# Fitting a nanobody to an acidic face of a pyrin domain protein

How does a binder hold a helical surface crowded with glutamate and aspartate? These groups are costly to strip of water and need partners, while the nonpolar patches between them offer room for packing. The target is a pyrin domain-containing protein from Poeciliinae, possibly just one domain of it, and the binder is a nanobody (VHH). All structures and binding outcomes here are computed predictions, and none has been measured.

Target sequence: VGISGEEGREELLLDSLEQLNRDEFQTFKWYLQQHELEGHRSIPTSYLEQAERTKTVSKMIENYTEDVAVTVAVTILKKQQRNDLAQKLSNAHPGDYAIT

Starting nanobody: QVQLQESGGGLVQAGGSLRLSCAASGSTFNIRRTGWYRQAPGKEREFVATITSRGGTNYADSVKGRFTISRDNAKNTVYLQMNSLKPEDTAVYYCAVVRRSPTISYELYRYWGQGTQVTVSS

The two are predicted to dock like this:
């Protein structure tokens, strides 16, 4: 369904964020800066404040690494009621996700 | 430096069709995706469609089934076929590419074209 498993994690993340309108994207960033994950630092607010979708993807991968960044995105999309996008993203790599 | 030239915009009656073109020239290496975005007066630019270097496509819900994005690699050109046009599709349509950094694979940069006007009359 949708995105090929051969595309890089950055492209999968960008596909998901592109589907968000401006308000939804700002909400995504708000959840992202507040996201706490054991073993990882949160992304500083200053890195995200004016970040467009491409920079946001880059910062997620830099901070969390590729696979964890996808998992974080799925979690956030669920929190903001975009289960359609969360499911599409998690389905793109079914063997790599732990849905919490 | 990549350069993008949009073309194919114009005036069309509701229900009609247009085909937009985005020709890329200059430095085109590491382009990972090309997309179309649109901005109506007084509104924010919004996503319309993308096609990745591997051919994967993604569409905004508002255009699914009506618009089709495609690519001709020999011409370095991406197309947006717009069918069943509605007055609410009226906007400036921008092409954009996303390039990957040559050294850090997850660093992405987006570069914008100049835009082409599409006007759909009722």
């Amino acid at each position: 369904v949708g995105i090929s498993g051969e595309e890089g994690r950055e492209e999968l993340l960008l596909d998901s964020l592109e589907q968000l309108n401006r308000d939804e994207f700002q909400t995504f960033k708000w959840y992202l800066q507040q996201h706490e994950l054991e073993g990882h630092r949160s992304i500083p607010t200053s890195y995200l404040e004016q970040a467009e979708r491409t920079k946001t993807v880059s910062k997620m991968i830099e901070n969390y690494t590729e696979d964890v960044a996808v998992t974080v995105a799925v979690t956030i999309l669920k929190k903001q009621q975009r289960n359609d996008l969360a499911q599409k993203l998690s389905n793109a790599h079914p063997g790599d996700y732990a849905i919490t | 430096q990549v350069q993008l030239q949009e073309s194919g915009g114009g005036l069309v009656q509701a229900g009609g069709s247009l085909r937009l073109s985005c020709a890329a020239s200059g430095s085109t290496f590491n382009i990972r995706r090309t997309g179309w975005y649109r901005q109506a007066p007084g509104k924010e630019r919004e996503f319309v469609a993308t096609i990745t270097s591997r051919g994967g496509t993604n569409y905004a819900d508002s255009v699914k089934g009506r618009f089709t994005i495609s690519r001709d690699n020999a011409k370095n050109t991406v197309y947006l076929q717009m069918n069943s046009l509605k007055p609410e599709d009226t906007a400036v349509y921008y092409c954009a590419v996303v390039r990957r950094s040559p050294t850090i694979s997850y660093e992405l940069y987006r570069y914008w074209g100049q835009g082409t006007q599409v006007t759909v009359s009722s």

Numbering runs sequentially along each chain, without an antibody scheme. Mutations are always in the binder. Each trial is built on, and compared with, the best design so far, which changes only when the predicted effect is positive.

## The CDR loops along the acidic face

Problem 1: What do T50L + Y106D, in CDR2 and CDR3, do to the starting design?

Solution: The predicted effect is strongly negative, and no reliable pose emerges. Thr50 only grazes target Asp15, but Tyr106 rests against target Ser58, Ile61 and Glu62. Aspartate gives up that ring and could be repelled by Glu62.

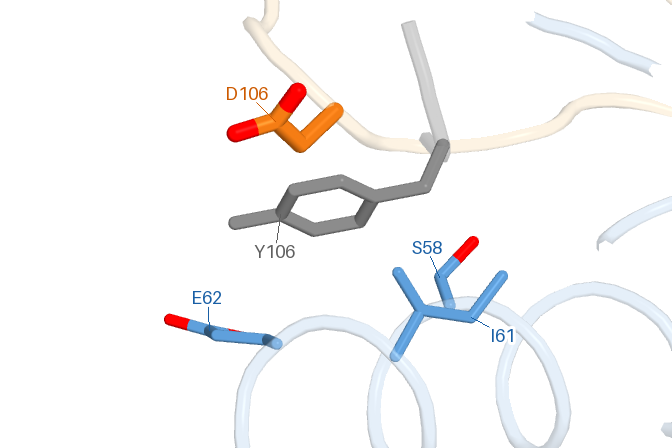
Y106D beside target Ser58, Ile61 and Glu62, with the old side chain gray, the new one orange and target residues blue. The close-ups each come from a single predicted structure, whose polar contacts are dashed; a bond that most other predictions lack is treated as absent in the text.

Problem 2: How does G56D + L108R, in the same loops, fare?

Solution: Its predicted effect is negative. Position 56 makes no lasting contact either way. Arg108 forms a salt bridge with target Glu10 but gives up leucine's packing on target Thr54. Binder Arg100 loses its own bridge to Glu10, so the arginines may be competing.

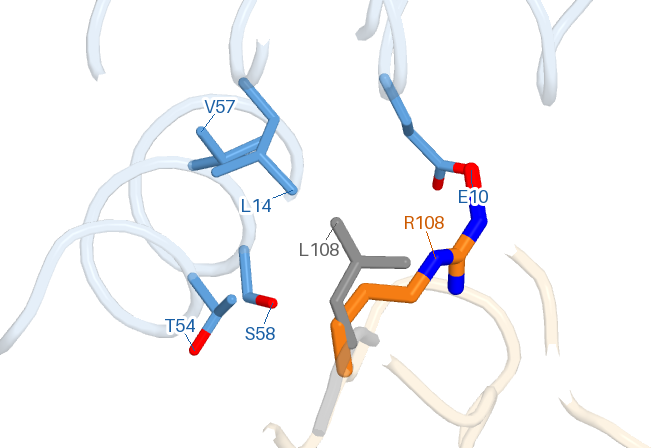
L108R near target Glu10, Thr54 and Ser58.

Problem 3: What follows from R32E + R110K, in CDR1 and CDR3?

Solution: The predicted effect is negative. Lys110 preserves arginine's contacts with target Glu18 and Thr54. Glu32, however, replaces a salt bridge to target Glu11 with neighboring like charges, making it the likelier cause.

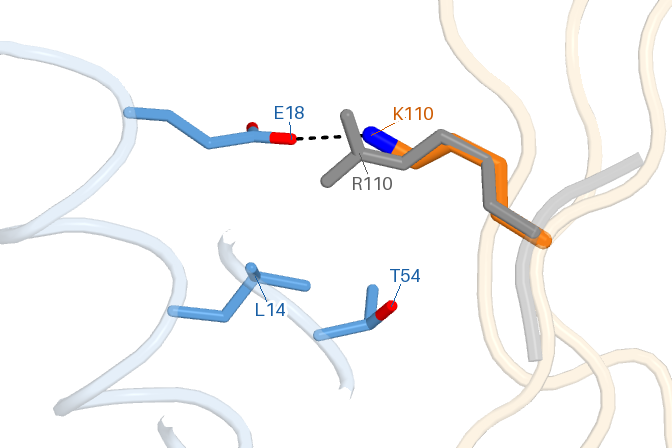
R110K near target Leu14, Glu18 and Thr54.

Problem 4: What about T50N + V98M, in CDR2 and CDR3?

Solution: The predicted effect is positive, and both mutations are carried forward. Asn50 hydrogen-bonds to target Asp15, which threonine hardly reaches. Met98, like valine, lies against target Leu14 and Thr54. The new bond is a plausible explanation, although neighboring contacts also shift and neither mutation is tested alone.

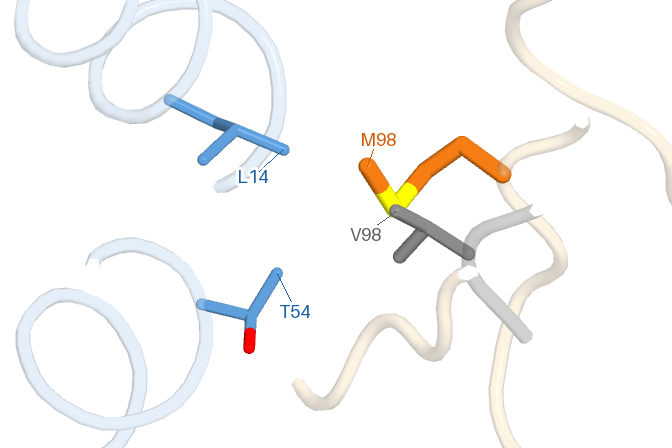
V98M beside target Leu14 and Thr54.

Problem 5: How does the design respond to R33H + Y106V, in CDR1 and CDR3?

Solution: A large negative effect is predicted, with no trustworthy pose. In the best design so far, Arg33 forms salt bridges with target Glu7, Glu11 and Asp15, while Tyr106 covers target Glu10, Ser58, Ile61 and Glu62. Histidine is short and mostly uncharged, and valine is small, so either may fall short.

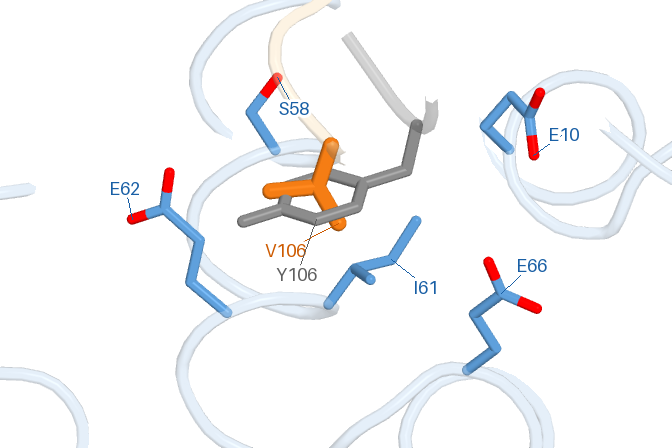
Y106V near target Glu10, Ser58, Ile61 and Glu62.

Problem 6: What happens with R54K + R100K, in CDR2 and CDR3?

Solution: The predicted effect is neutral, so neither is kept. Position 54 loses only a glancing contact with target Glu6. Lys100 retains the salt bridge to target Glu10 while dropping the one to Glu11, which suggests that either positive side chain can serve.

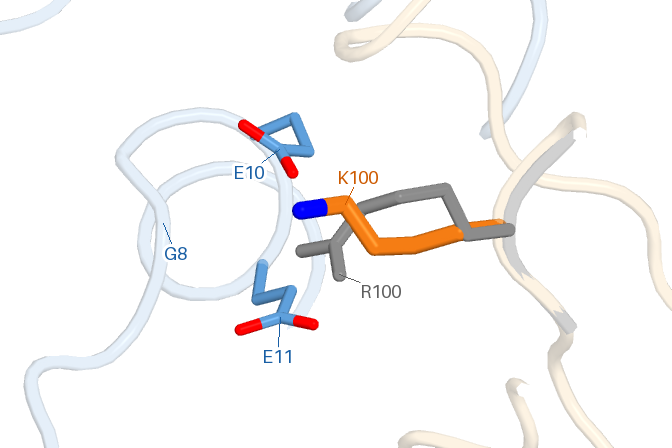
R100K near target Glu10 and Glu11.

## CDR3 and the area around target Ile61

Problem 7: What do S105A + Y106Q do?

Solution: Their predicted effect is negative. Alanine, like serine, just brushes target Glu10. Gln106 keeps only target Ile61 from tyrosine's broad footprint. That lost packing probably outweighs a new salt bridge between binder Arg54 and target Glu6.

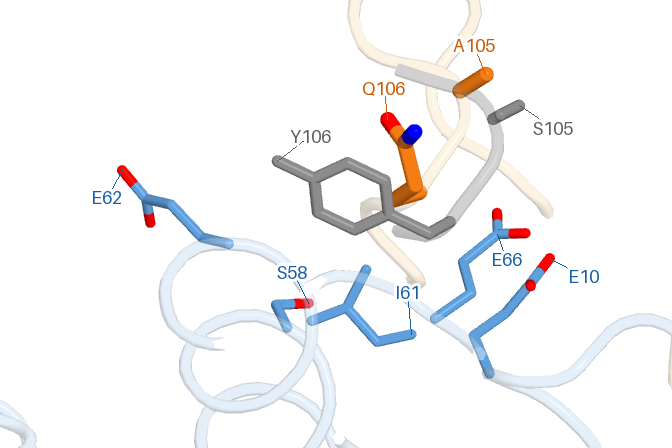
Y106Q and S105A near target Glu10, Ser58, Ile61 and Glu62.

Problem 8: How does Y106N + L108Y compare?

Solution: The effect is predicted to be strongly negative. Asn106 merely skims the target. Tyr108 gains a hydrogen bond to target Glu11 but loses leucine's contact with target Leu14, and binder Arg100 loses its Glu11 bridge. A ring at 108 apparently cannot replace one at 106.

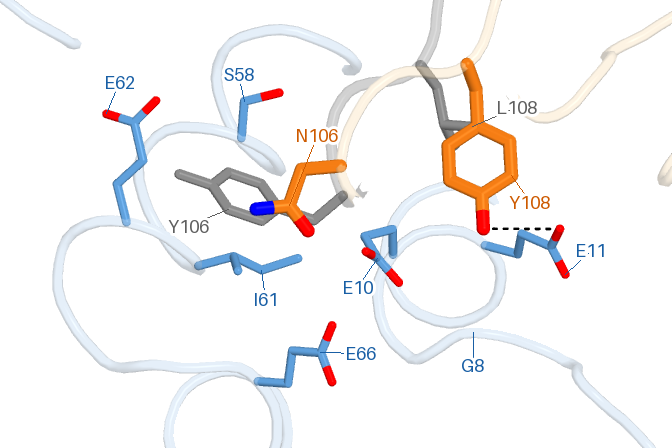
L108Y and Y106N near target Glu10, Glu11, Ile61 and Glu62.

## The helix bearing target Glu11, Leu14 and Asp15

Problem 9: What comes of N50T + Y109N, in CDR2 and CDR3?

Solution: The predicted effect is large and negative. Restoring threonine removes the hydrogen bond to target Asp15, supporting a role for Asn50. Position 109 has no persistent target contact in either form, but its tyrosine might help shape the loop.

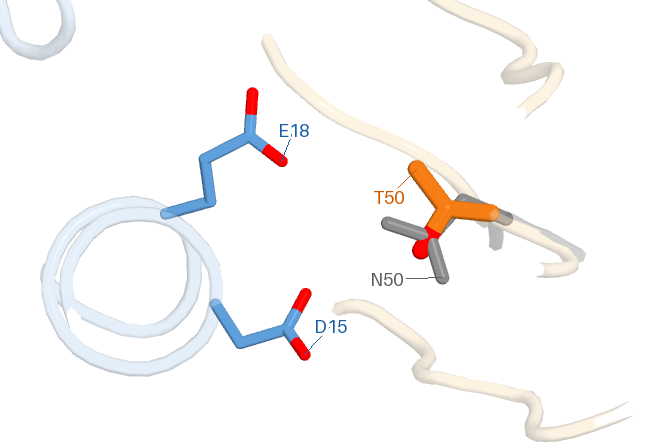
N50T near target Asp15 and Glu18.

Problem 10: And R33K + E107N, in CDR1 and CDR3?

Solution: A strongly negative effect is predicted. Lys33 still pairs with target Glu7 and Asp15 but misses Glu11, perhaps because its amine spans less than arginine's broad guanidinium group. Asn107 gains a hydrogen bond to target Ser58, where glutamate hardly makes contact, without rescuing the pair.

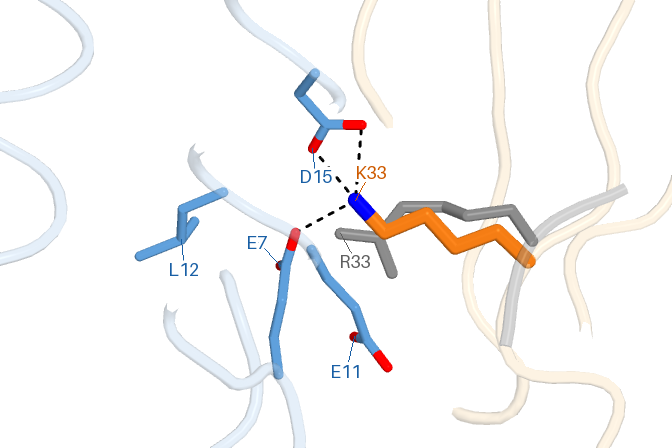
R33K near target Glu7, Glu11 and Asp15.

Problem 11: What results from M98V + L108Y, both in CDR3?

Solution: The predicted effect is strongly negative, and the binder's placement becomes uncertain. Met98 and Leu108 both contact target Leu14 beforehand. Valine already fits the starting design, so the bulkier Tyr108 is the more probable culprit.

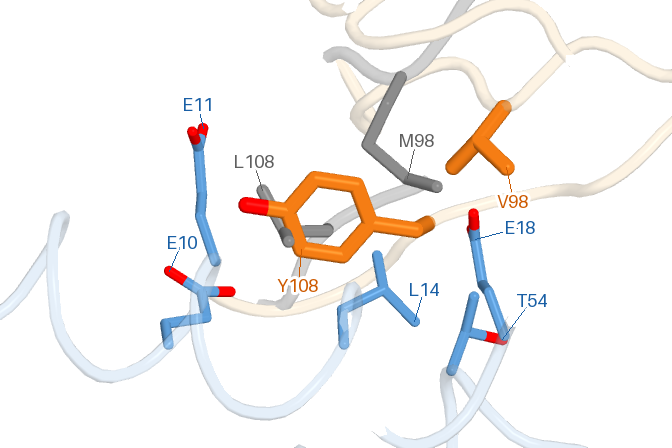
L108Y and M98V near target Glu10, Glu11, Leu14 and Thr54.

Problem 12: How does CDR2 respond to T52Y + Y59F?

Solution: The predicted effect is negative by a wide margin. Unlike the scarcely engaged threonine, Tyr52 lies against target Glu7 and Glu11 and hydrogen-bonds to Asp15. Binder Arg33 loses its bridges to both glutamates, suggesting that the ring crowds it out. Position 59 also loses its backbone hydrogen bond to target Gln19.

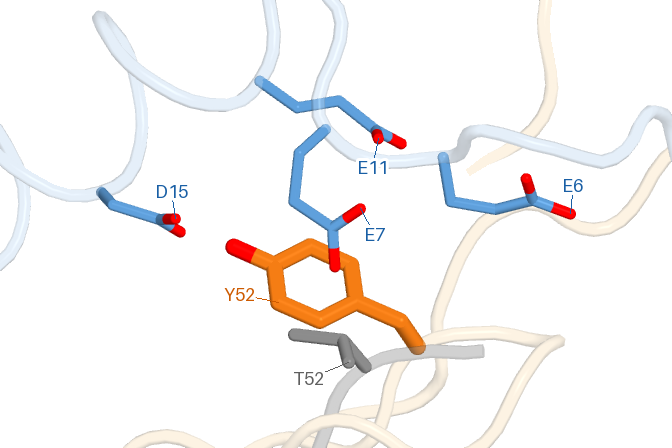
T52Y near target Glu7, Glu11 and Asp15.

Problem 13: What do R32Y + Y59F, in CDR1 and CDR2, bring?

Solution: They bring a large negative predicted effect and no dependable pose. Arg32 pairs with target Glu11 and hydrogen-bonds to the backbone of target Glu6, and tyrosine lacks its charge. Y59F, shared with the previous trial, may also contribute.

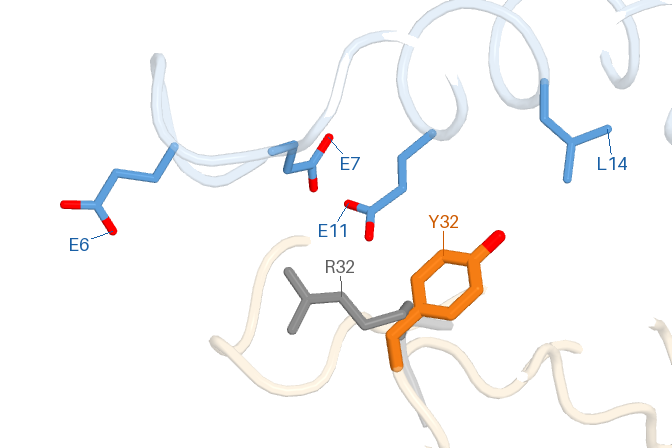
R32Y near target Glu6, Glu7 and Glu11.

Problem 14: What is the effect of N50D + Y106D, in CDR2 and CDR3?

Solution: It is predicted to be strongly negative, with the pose unresolved. Asp50 cannot ordinarily donate asparagine's hydrogen bond to target Asp15, and Asp106 removes the ring beside target Glu62. Both would put negative charge near target acids.

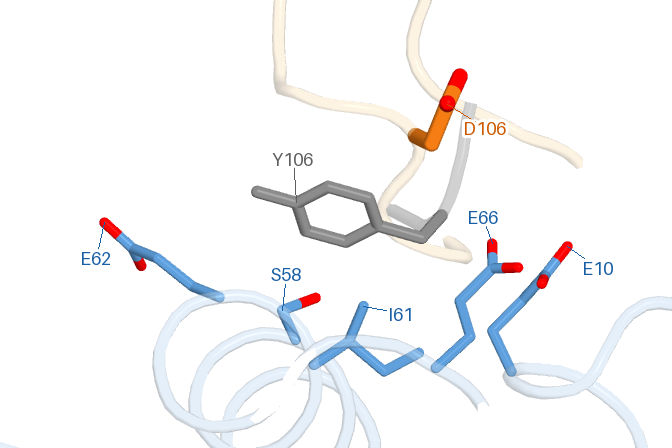
Y106D, with the variant laid onto the earlier design's pose, near target Glu10, Ser58, Ile61 and Glu62.

## The wider face, from target Glu7 to Glu18 and Thr54

Problem 15: How does T52G + R110H, in CDR2 and CDR3, fare?

Solution: The predicted effect is positive, and both mutations are kept. Their own contacts do not explain this: Gly52 loses a faint touch on target Glu7, and His110 gives up the salt bridge to target Glu18. Binder Asn58 gains hydrogen bonds to target Asp15 and Gln19, so CDR2 may settle more closely.

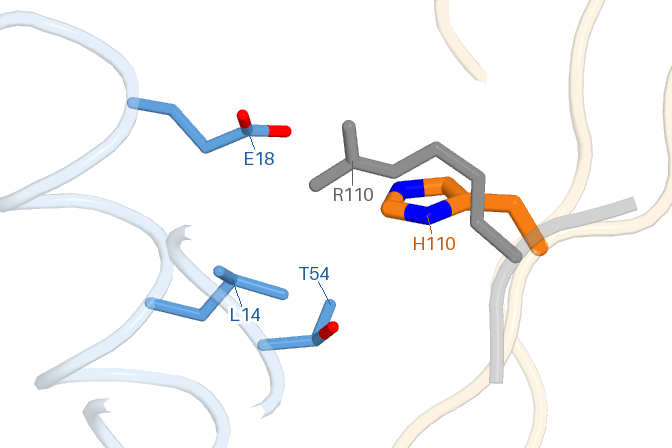
R110H near target Leu14, Glu18 and Thr54.

Problem 16: What about R32F + L108F, in CDR1 and CDR3?

Solution: The prediction is a strongly negative effect, without a credible pose. Phenylalanine cannot supply Arg32's salt bridge to target Glu11, and it may be too bulky for Leu108's place against target Glu10, Glu11 and Leu14.

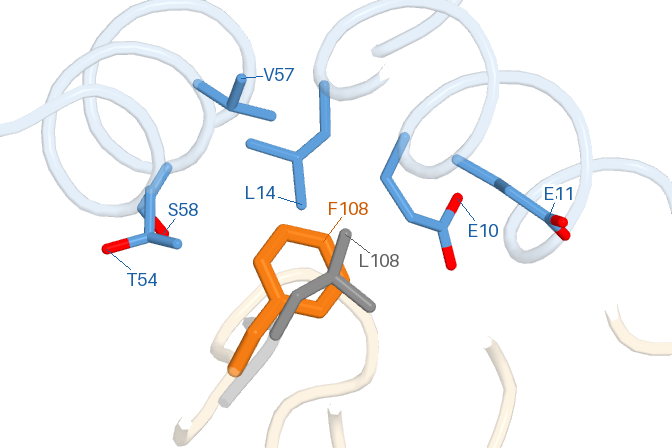
L108F near target Glu10, Glu11 and Leu14.

Problem 17: What follows from R33K + R54S, in CDR1 and CDR2?

Solution: The predicted effect is negative. Lys33 again keeps target Glu7 and Asp15 but loses Glu11. Ser54 gives up the bridge that Arg54 now makes to target Glu6 and only grazes Gly5. Either lost charge pair could matter.

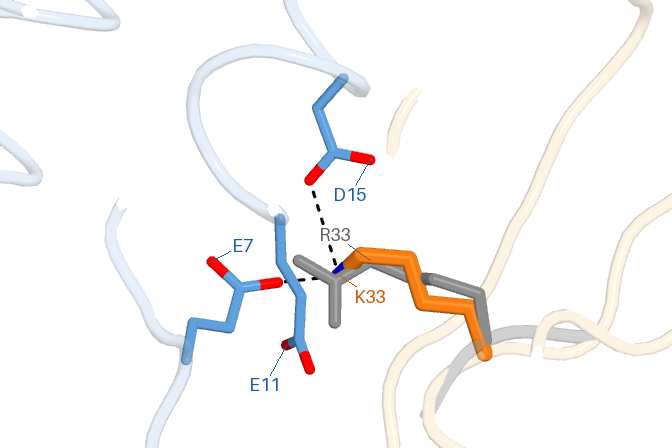
R33K beside target Glu7, Glu11 and Asp15.

Problem 18: What do M98V + H110Y, both in CDR3, do?

Solution: Their predicted effect is positive, and both are carried forward. Val98 keeps methionine's contact with target Leu14 but leaves Glu11. Where histidine only skims the surface, Tyr110 hydrogen-bonds to target Glu18 and rests on Thr54. This combination of hydroxyl and ring is the likelier source of the gain.

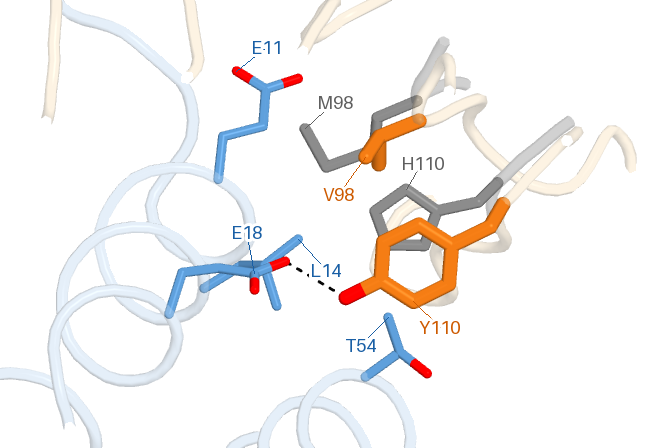
H110Y and M98V near target Leu14, Glu18 and Thr54.

Problem 19: How does CDR3 take Y106P + L108Y?

Solution: A large negative effect is predicted, and no convincing pose remains. Proline removes Tyr106's packing and its hydrogen bond to target Glu62, and may distort the loop. Tyr108 again puts a ring where leucine meets target Leu14.

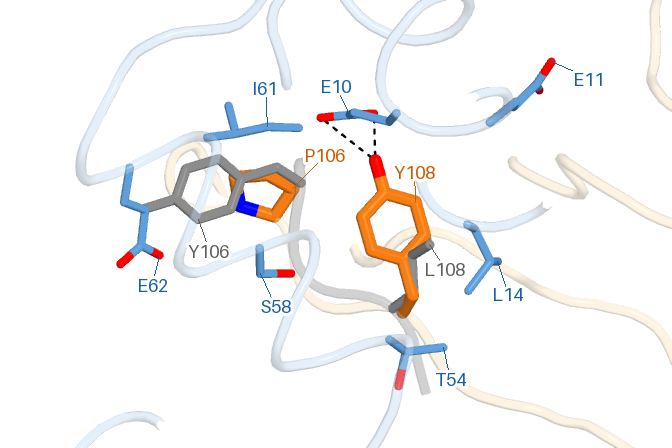
L108Y and Y106P near target Glu10, Leu14, Ile61 and Glu62.

## The interface as a whole

The best design comes from trial 18. It differs from the start by T50N + T52G + R110Y, is predicted to be far better, and has a confidently modelled interface.

Final nanobody: QVQLQESGGGLVQAGGSLRLSCAASGSTFNIRRTGWYRQAPGKEREFVANIGSRGGTNYADSVKGRFTISRDNAKNTVYLQMNSLKPEDTAVYYCAVVRRSPTISYELYYYWGQGTQVTVSS

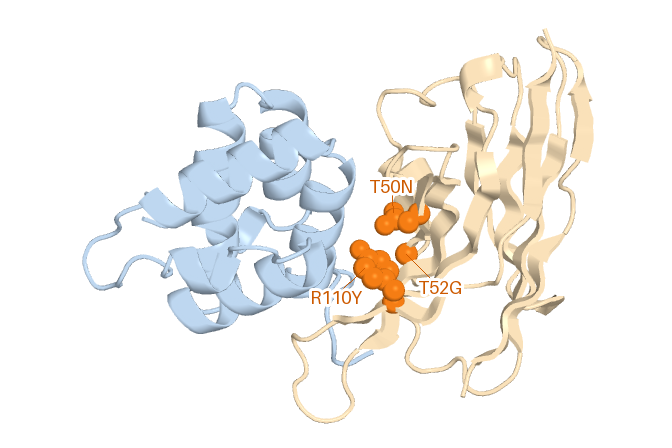
The final complex, with the target pale blue, the binder pale orange and side chains that differ from the start as orange spheres.

Because mutations come in pairs, individual preferences remain inferences. The predictions favor positive charge facing target Glu7, Glu10, Glu11 and Asp15, supplied by binder Arg32, Arg33 and Arg100. Lysine seems acceptable at 100 but less suitable at 33.

They also favor neutral hydrogen-bond donors: binder Asn50 and Asn58 toward target Asp15, and Tyr110 toward target Glu18. For packing, they favor Tyr106 over target Ile61 and Glu62, with Leu108 and valine or methionine at 98 against target Leu14. Binder framework residues Tyr37, Phe47 and Glu44, never varied here, meet target Glu18, Gln19 and Arg22.

The predictions argue against acids at binder positions 32, 50 and 106, rings at 32, 52 and 108, and smaller replacements for Tyr106. Above all, they disfavor new contacts that come at the cost of a neighboring arginine's salt bridges.